Student: The target is 2-iminobutanoate/2-iminopropanoate deaminase.

Target sequence: MTPKVKITTSERNERLCASSGSAWEATIGYSRAIRVKDAIFVTGTVGVEADGHYSPTLEGQTRRAFEIIFAALEALDGKAADVVRTRIFVTDIKKWKEVGAVHGELFGEIRPALTMVQVSGLIDADAQIEIEVDALIHDDLVNRMA

Starting binder: MDEITRELMGLDRDDLVRTLRRAIGAQRDDPSFPGGKRLSPEAYRAVAAFKADPGAPPADVIAVFMRFHDAYKAQ

Here is the predicted structure of the unmutated complex.
Amino acid sequence: MTPKVKITTSERNERLCASSGSAWEATIGYSRAIRVKDAIFVTGTVGVEADGHYSPTLEGQTRRAFEIIFAALEALDGKAADVVRTRIFVTDIKKWKEVGAVHGELFGEIRPALTMVQVSGLIDADAQIEIEVDALIHDDLVNRMA
Amino acid sequence: MDEITRELMGLDRDDLVRTLRRAIGAQRDDPSFPGGKRLSPEAYRAVAAFKADPGAPPADVIAVFMRFHDAYKAQ
Repeated sequence: MTPKVKITTSERNERLCASSGSAWEATIGYSRAIRVKDAIFVTGTVGVEADGHYSPTLEGQTRRAFEIIFAALEALDGKAADVVRTRIFVTDIKKWKEVGAVHGELFGEIRPALTMVQVSGLIDADAQIEIEVDALIHDDLVNRMA
Repeated sequence: MDEITRELMGLDRDDLVRTLRRAIGAQRDDPSFPGGKRLSPEAYRAVAAFKADPGAPPADVIAVFMRFHDAYKAQ
């Protein structure tokens, strides 16, 4: 059982922003996620555990990355059903089925647009996967109030 | 009571909170609001207070939200 992800929110430049507390957010100028109108953009997310380590398995890192992503979405009042795009960057594309199985479990009914490609490296050498997500709030009642 | 208010009254508490928060954020950059803000921090605080108090009536938080919403639409 993984620890709960801690996400805080703030307003910056007339946008609602989510933060996971990383010192790098201020240093290189990014947010964990941002919300503009009905659109939510979640930054590229690696599967880092609360203690700073990574699961030894690609499946574990994939599940953790999505756990963080879903926490960021919820903090900005989004939900998994709002996800319209997933982009997945892996260090070893030959393992695509492991990632695809997790994605299929989480998004089997939602079926967002998916990209999965190999990259030559991620910032943290222990990271095997990085995922970014775009979401659009599309609740009928919310749209009638907006 | 209008149709939006009736639908909101029909939601359970968790769904109401999520729905109001989704609506507040979706309106944040409407150019018809001064300074680019849709609803005041009071609307966000009212929803947060409702969430924190299981005994708080849904009608009260809905009335606060709709008052701000109606006021900005009338401008």

Every structure and outcome here is a model's prediction, not a measurement.

Is mutating Leu8 to Arg, in the binder's first helix, predicted to be harmful or helpful?

Tutor: The starting binder has no reliable placement, so Leu8 has no known partners. The mutation is predicted to be harmful. The new design cannot be placed confidently either, so contacts offer no explanation.

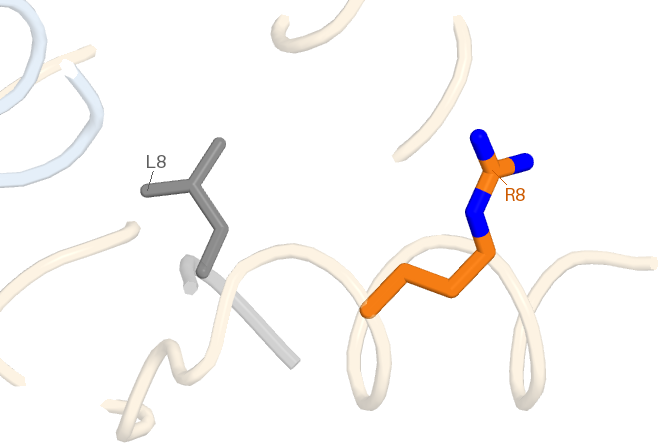
Leu8 to Arg, with the old binder overlaid on the new pose, the old side chain gray and the new orange; target residues, blue in these close-ups, are too distant to appear. Dashes in these pictures mark polar contacts in a single prediction; only those that persist from model to model count as bonds in the text.

Student: Which way does predicted affinity move with Ala26 to Val and Gln27 to Leu in helix 2, plus Asp60 to Glu in helix 4?

Tutor: Sharply upward from the unplaced start, making this the running best. Val26 rests against the target's Lys37, Asp38 and Val142, and Leu27 against its Ala146, while Glu60 finds no lasting partner. The added nonpolar surface probably helps seat helix 2, though no mutation can be credited separately.

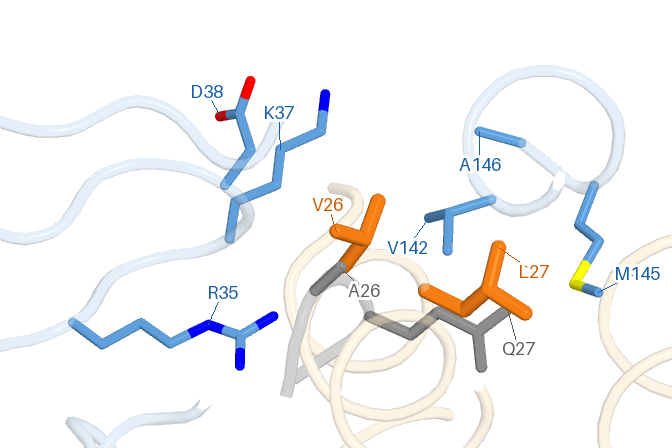
Ala26 to Val and Gln27 to Leu, with target Lys37, Asp38, Val142 and Ala146.

Student: His69, in helix 4, lies against the target's Met145 and hydrogen-bonds to its backbone. Would predicted binding suffer with His69 to Tyr?

Tutor: Yes, it would. Tyrosine keeps the packing but loses the hydrogen bond, and the binder's Leu8 also leaves Met145. The larger ring may fit less well here.

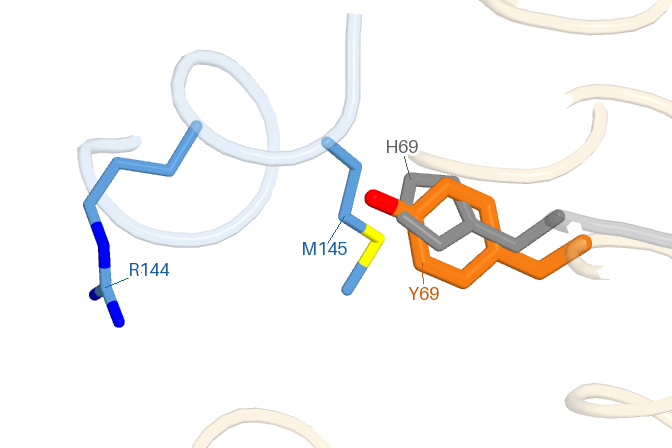
His69 to Tyr, with target Arg144 and Met145.

Student: Is Gly35 to Lys, in a loop with no stable target contact, harmful or helpful?

Tutor: Neither; the prediction is roughly neutral, and the running best stands. Lysine also finds no partner, which probably explains the indifference.

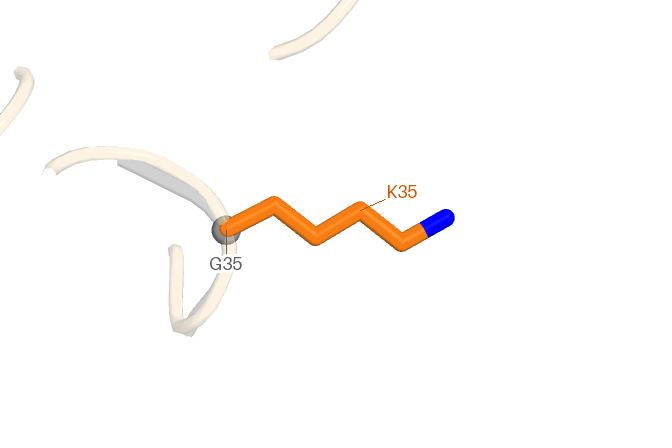
Gly35 to Lys, with no target residue near enough to show.

Student: Where does affinity go with Arg22 to Phe, Val26 to Ile and Arg28 to Tyr, all in helix 2?

Tutor: Arg22 forms salt bridges with the target's Asp82 and Asp139 and hydrogen bonds involving its Arg35, Asp77 and His138. Val26 touches target Lys37, Asp38 and Val142, and Arg28 pairs with target Glu11. Predicted affinity falls steeply, and no dependable pose remains. Aromatic rings cannot replace those charge pairs, a likely cause, though the mutations are not separated.

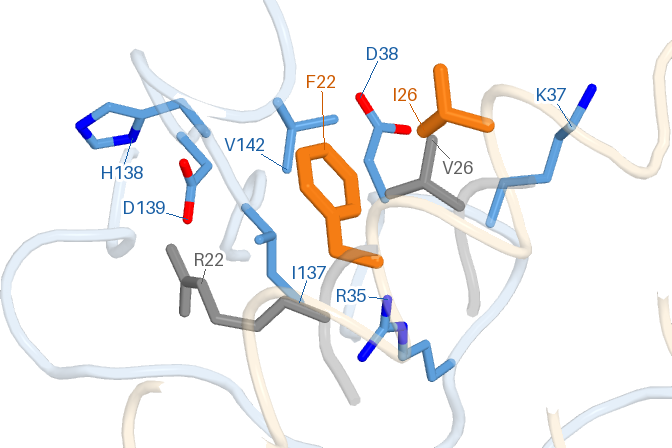
Arg22 to Phe and Val26 to Ile, with target Asp38, Ile137, Asp139 and Val142.

Student: Would binding suffer with Leu8 to Asn, Arg22 to Ile, Val26 to Leu and Asp29 to Glu?

Tutor: Besides the contacts just described for Arg22 and Val26, Leu8 touches the target's Leu141 and Met145, and Asp29 hydrogen-bonds to the backbone of its Lys37. Yes, predicted binding suffers badly, and the pose becomes uncertain. Losing Arg22 is again a suspect, as is putting polar asparagine against a greasy patch.

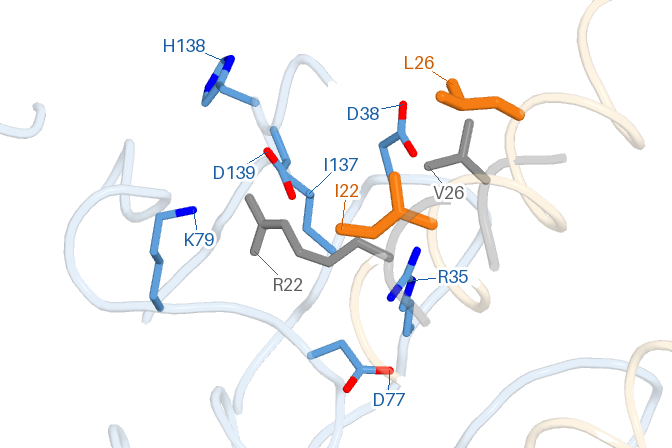
Arg22 to Ile and Val26 to Leu, with target Asp38, Asp77, Ile137 and Asp139.

Student: Glu3, in helix 1, forms a salt bridge with the target's Arg144. Is Glu3 to Val harmful or helpful?

Tutor: Very harmful, by prediction. Valine makes no lasting contact, and the binder's Val26 loses target Lys37 and Asp38. The charge pair may help hold the whole binder in position.

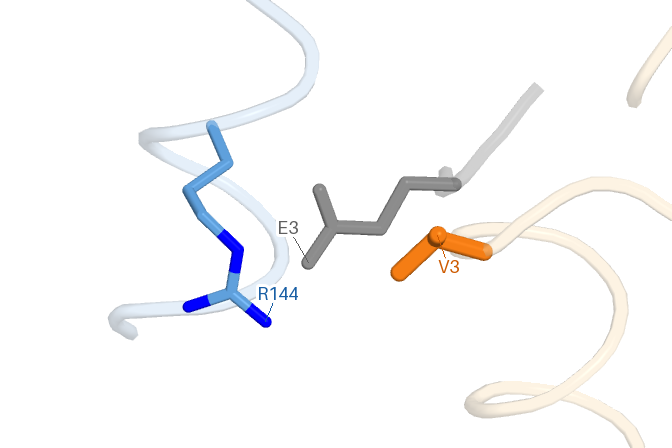
Glu3 to Val, with target Arg144.

Student: Which direction does affinity take with Glu7 to Trp, Arg22 to Tyr and His69 to Ile?

Tutor: Glu7 pairs with the target's Arg144 and touches its Leu141, Arg22 bridges its aspartates, and His69 holds its Met145. Predicted affinity drops far, leaving no trustworthy pose. Polar links are removed at separate sites together, so the blame cannot be divided.

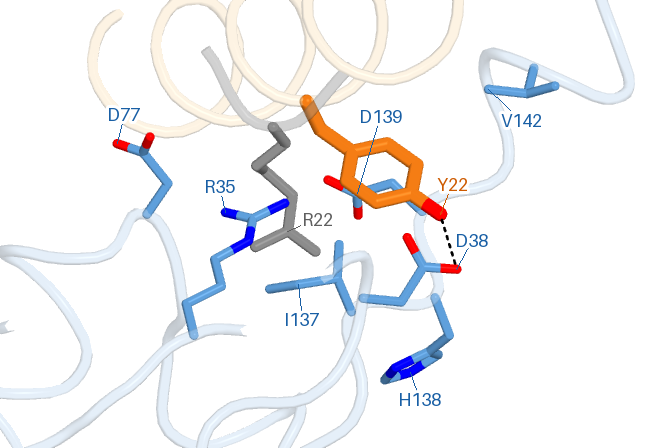
Arg22 to Tyr, with target Arg35, Asp77, Ile137 and Asp139.

Student: Would binding suffer with Val26 to Arg, Gly35 to Lys and His69 to Arg?

Tutor: Val26 sits against target Lys37, Asp38 and Val142, Gly35 is free, and His69 bonds to target Met145. No, predicted binding holds about steady, and the running best stays. Arg26 pairs with the target's Asp38 and hydrogen-bonds to its Asn143, while Arg69 keeps histidine's contacts. The binder's Arg22 and Arg28 lose some polar links, perhaps offsetting the gains.

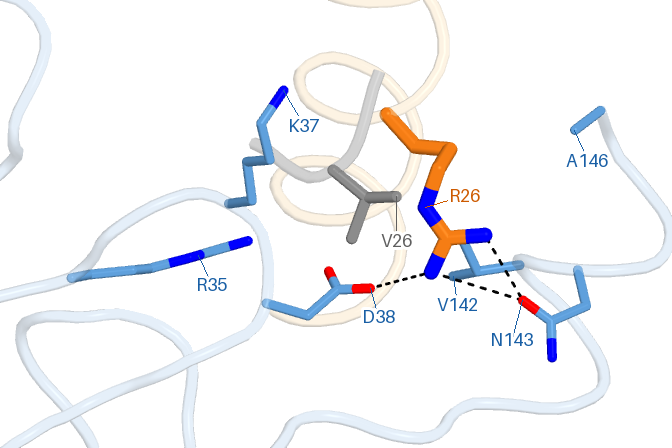
Val26 to Arg, with target Lys37, Asp38, Val142 and Asn143.

Student: Leu11, in a binder loop, only grazes the target's Leu141. Is Leu11 to Val harmful or helpful?

Tutor: Harmful, in the prediction. The shorter valine loses that touch, and the salt bridge from Glu3 to target Arg144 disappears. Leucine may help position helix 1.

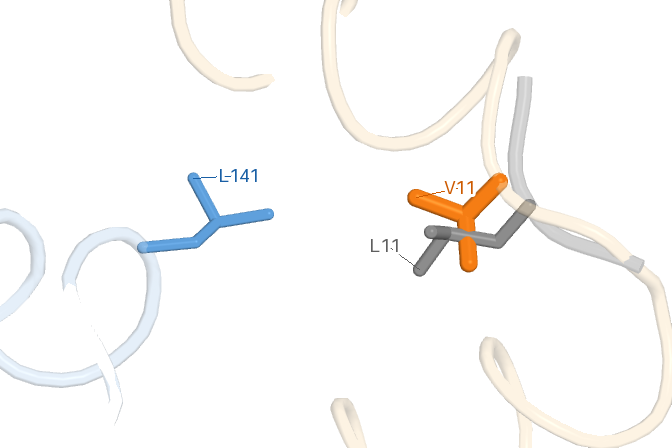
Leu11 to Val, with target Leu141.

Student: Pro41, in helix 3, has no persistent target contact. Which way does affinity move with Pro41 to Lys?

Tutor: Upward, the model predicts, and this becomes the running best. Lysine has no steady partner either, so contacts do not explain the gain. It may suit the binder's own helix better.

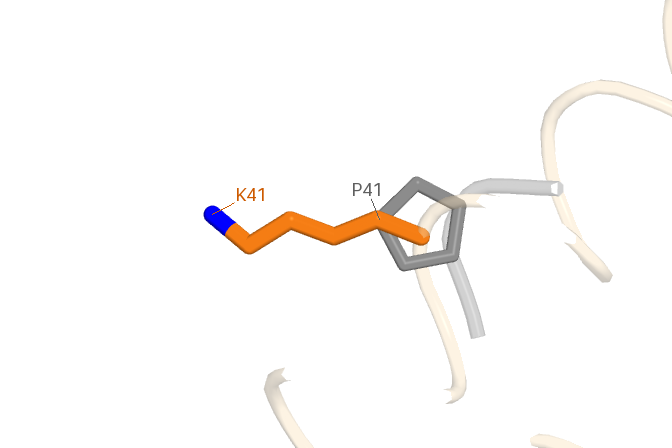
Pro41 to Lys, with no target residue within drawing distance.

Student: Would binding suffer with Leu8 to Ile, Arg18 to Gln, Thr19 to Ile and His69 to Tyr?

Tutor: On the target, Leu8 touches Leu141 and Met145, Arg18 sits near the like-charged Lys79, Thr19 skims Asp139, Leu141 and Val142, and His69 bonds to Met145. No, predicted binding improves, and all these mutations enter the running best. Ile19 packs against Asp139 and Val142, Gln18 just brushes Lys79, and Ile8, Tyr69 and now Leu27 meet Met145. Fuller packing and less repulsion are plausible reasons. Tyr69 was unfavorable alone, so it may be a passenger or depend on its new neighbors.

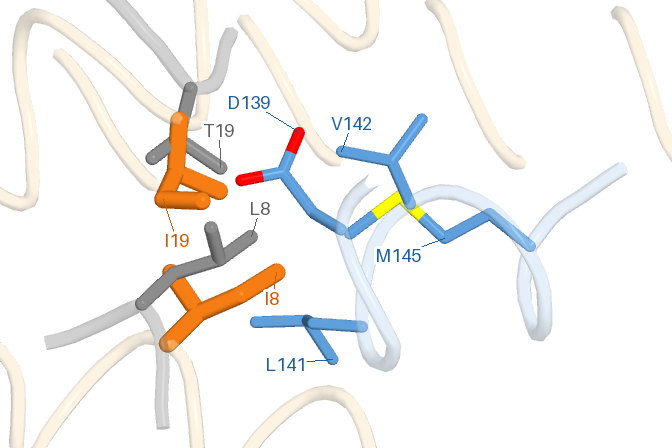
Thr19 to Ile and Leu8 to Ile, with target Asp139, Leu141, Val142 and Met145.

Student: Ile4, in helix 1, nestles against the target's Leu141, Arg144 and Met145. Is Ile4 to Glu harmful or helpful?

Tutor: It is predicted to be severely harmful. Glutamate still touches Arg144 and Met145 but loses Leu141 and forms no salt bridge, while the binder's Ile8 leaves Met145. A charge probably sits poorly on this largely nonpolar patch.

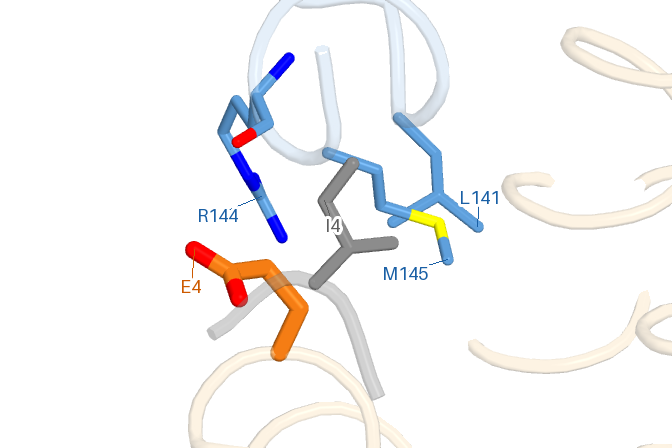
Ile4 to Glu, with target Leu141, Arg144 and Met145.

Student: Phe65, in helix 4, leans on the target's Met145. Where does affinity go with Phe65 to Met?

Tutor: Downward, by prediction. Methionine scarcely reaches Met145, and the binder's Ile8 loses it too. A broad, rigid ring seems to support that side chain better than a flexible chain does.

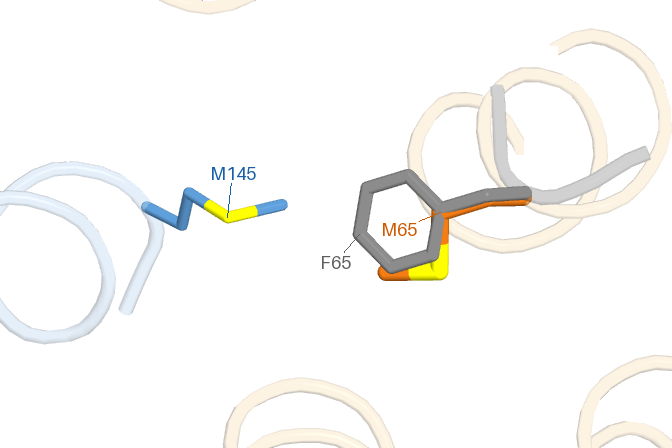
Phe65 to Met, with target Met145.

Student: Would binding suffer with Ile4 to Leu, Ile19 to Ala, Val26 to Arg and Tyr69 to Leu?

Tutor: The old residues all touch the target's last helix, Ile4 and Tyr69 at Met145, and Ile19 and Val26 at Val142. Yes, predicted binding suffers greatly. Arg26 again pairs with target Asp38, but Leu4 misses Leu141, and Ala19 and Leu69 make only glancing contact. Since Arg26 was tolerated in an earlier combination, thinner packing is the likelier cause.

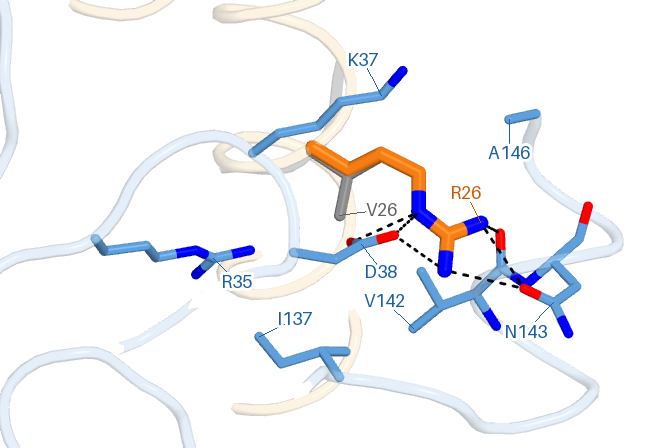
Val26 to Arg, with target Lys37, Asp38, Val142 and Asn143.

Student: Is the combination of Ile4 to Phe, Glu7 to Arg, Ala23 to Asn and Ala46 to Ser harmful or helpful?

Tutor: Ile4 and Glu7 both engage the target's Leu141 and Arg144, Ala23 tucks against its Val142 and Met145, and Ala46 has no partner. The prediction is strongly harmful. Phe4 loses Arg144, Arg7 holds nothing, Asn23 trades Met145 for Asp139 and Leu141, and Ser46 stays free. Reversing the charge opposite Arg144 probably contributes.

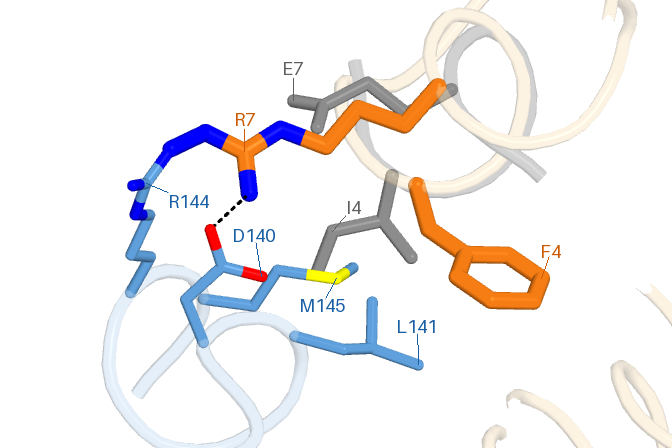
Ile4 to Phe and Glu7 to Arg, with target Leu141, Arg144 and Met145.

Student: Which way does affinity move with Glu7 to Phe alone, given its contacts with target Leu141 and Arg144?

Tutor: Far downward, the model predicts. Phenylalanine keeps Leu141 but cannot form the salt bridge, and the binder's Ile8, Ile19 and Ala23 lose packing. This suggests the charge matters more than bulk.

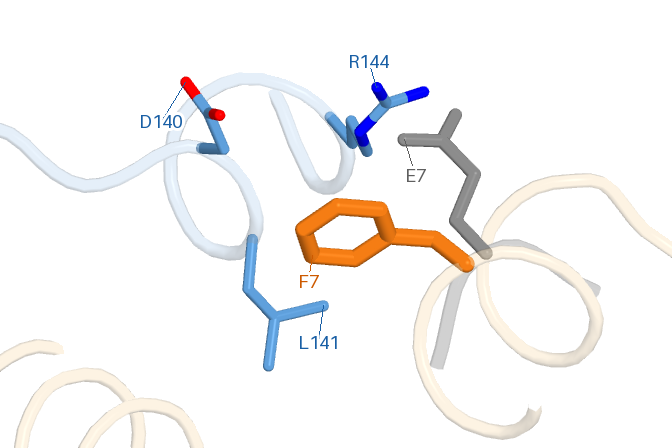
Glu7 to Phe, with target Asp140, Leu141 and Arg144.

Student: Would binding suffer with Glu7 to Leu, Gln18 to Ser, Val26 to Asp and Asp30 to Ala?

Tutor: Glu7 pairs with target Arg144, Gln18 grazes target Lys79, Val26 adjoins target Asp38, and the loop residue Asp30 has no stable partner. Yes, predicted binding suffers heavily, and no convincing pose emerges. Losing the salt bridge and placing an acid beside Asp38 could both contribute.

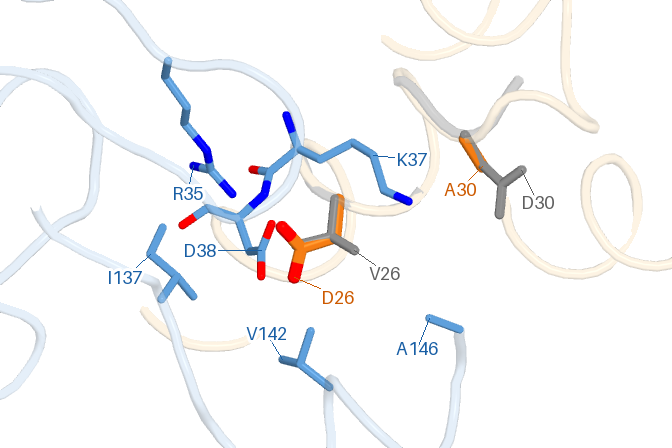
Val26 to Asp and Asp30 to Ala, overlaid on the earlier pose, with target Lys37, Asp38 and Val142.

Student: Which design is best overall?

Tutor: The one carrying Leu8 to Ile, Arg18 to Gln, Thr19 to Ile, Ala26 to Val, Gln27 to Leu, Pro41 to Lys, Asp60 to Glu and His69 to Tyr. It is predicted to bind far better than the start, with a confidently modelled interface.

Final binder: MDEITREIMGLDRDDLVQILRRAIGVLRDDPSFPGGKRLSKEAYRAVAAFKADPGAPPAEVIAVFMRFYDAYKAQ

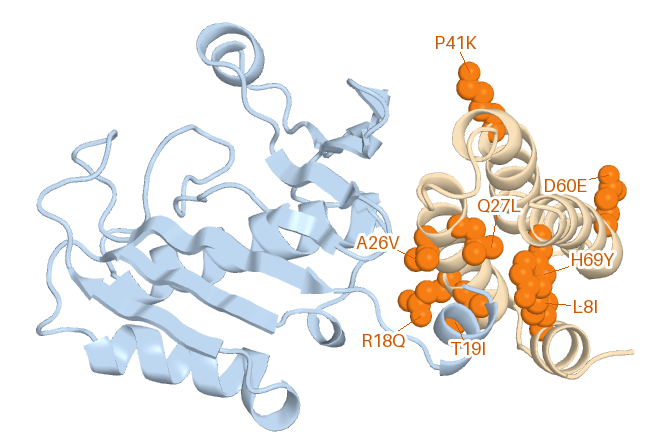
The final complex, with the target pale blue, the binder pale orange and side chains that differ from the start as orange spheres.

Student: What does this target want from a binder?

Tutor: The predictions favor nonpolar cover for the target's last helix. The binder's Ile4, Ile8, Ala23, Leu27, Phe65 and Tyr69 gather around Met145, while Ile19 and Val26 cover Val142. Single mutations support isoleucine at 4 and the ring at 65 most directly.

They also favor matched charges around that patch. The binder's Glu7 pairs with target Arg144, and Glu3 seems worth keeping, although its salt bridge is absent from the final model. Arg22 bridges target Asp82 and Asp139, and every design replacing it loses its pose, though always alongside other mutations. Arg21 and Arg28 add pairs with target Asp77 and Glu11.

Position 35 tolerates lysine, and 26 can take arginine in some settings. The predictions argue against removing the acids at 3 and 7, putting an acid at 4, shortening Leu11, or thinning the packing around the target's Val142 and Met145.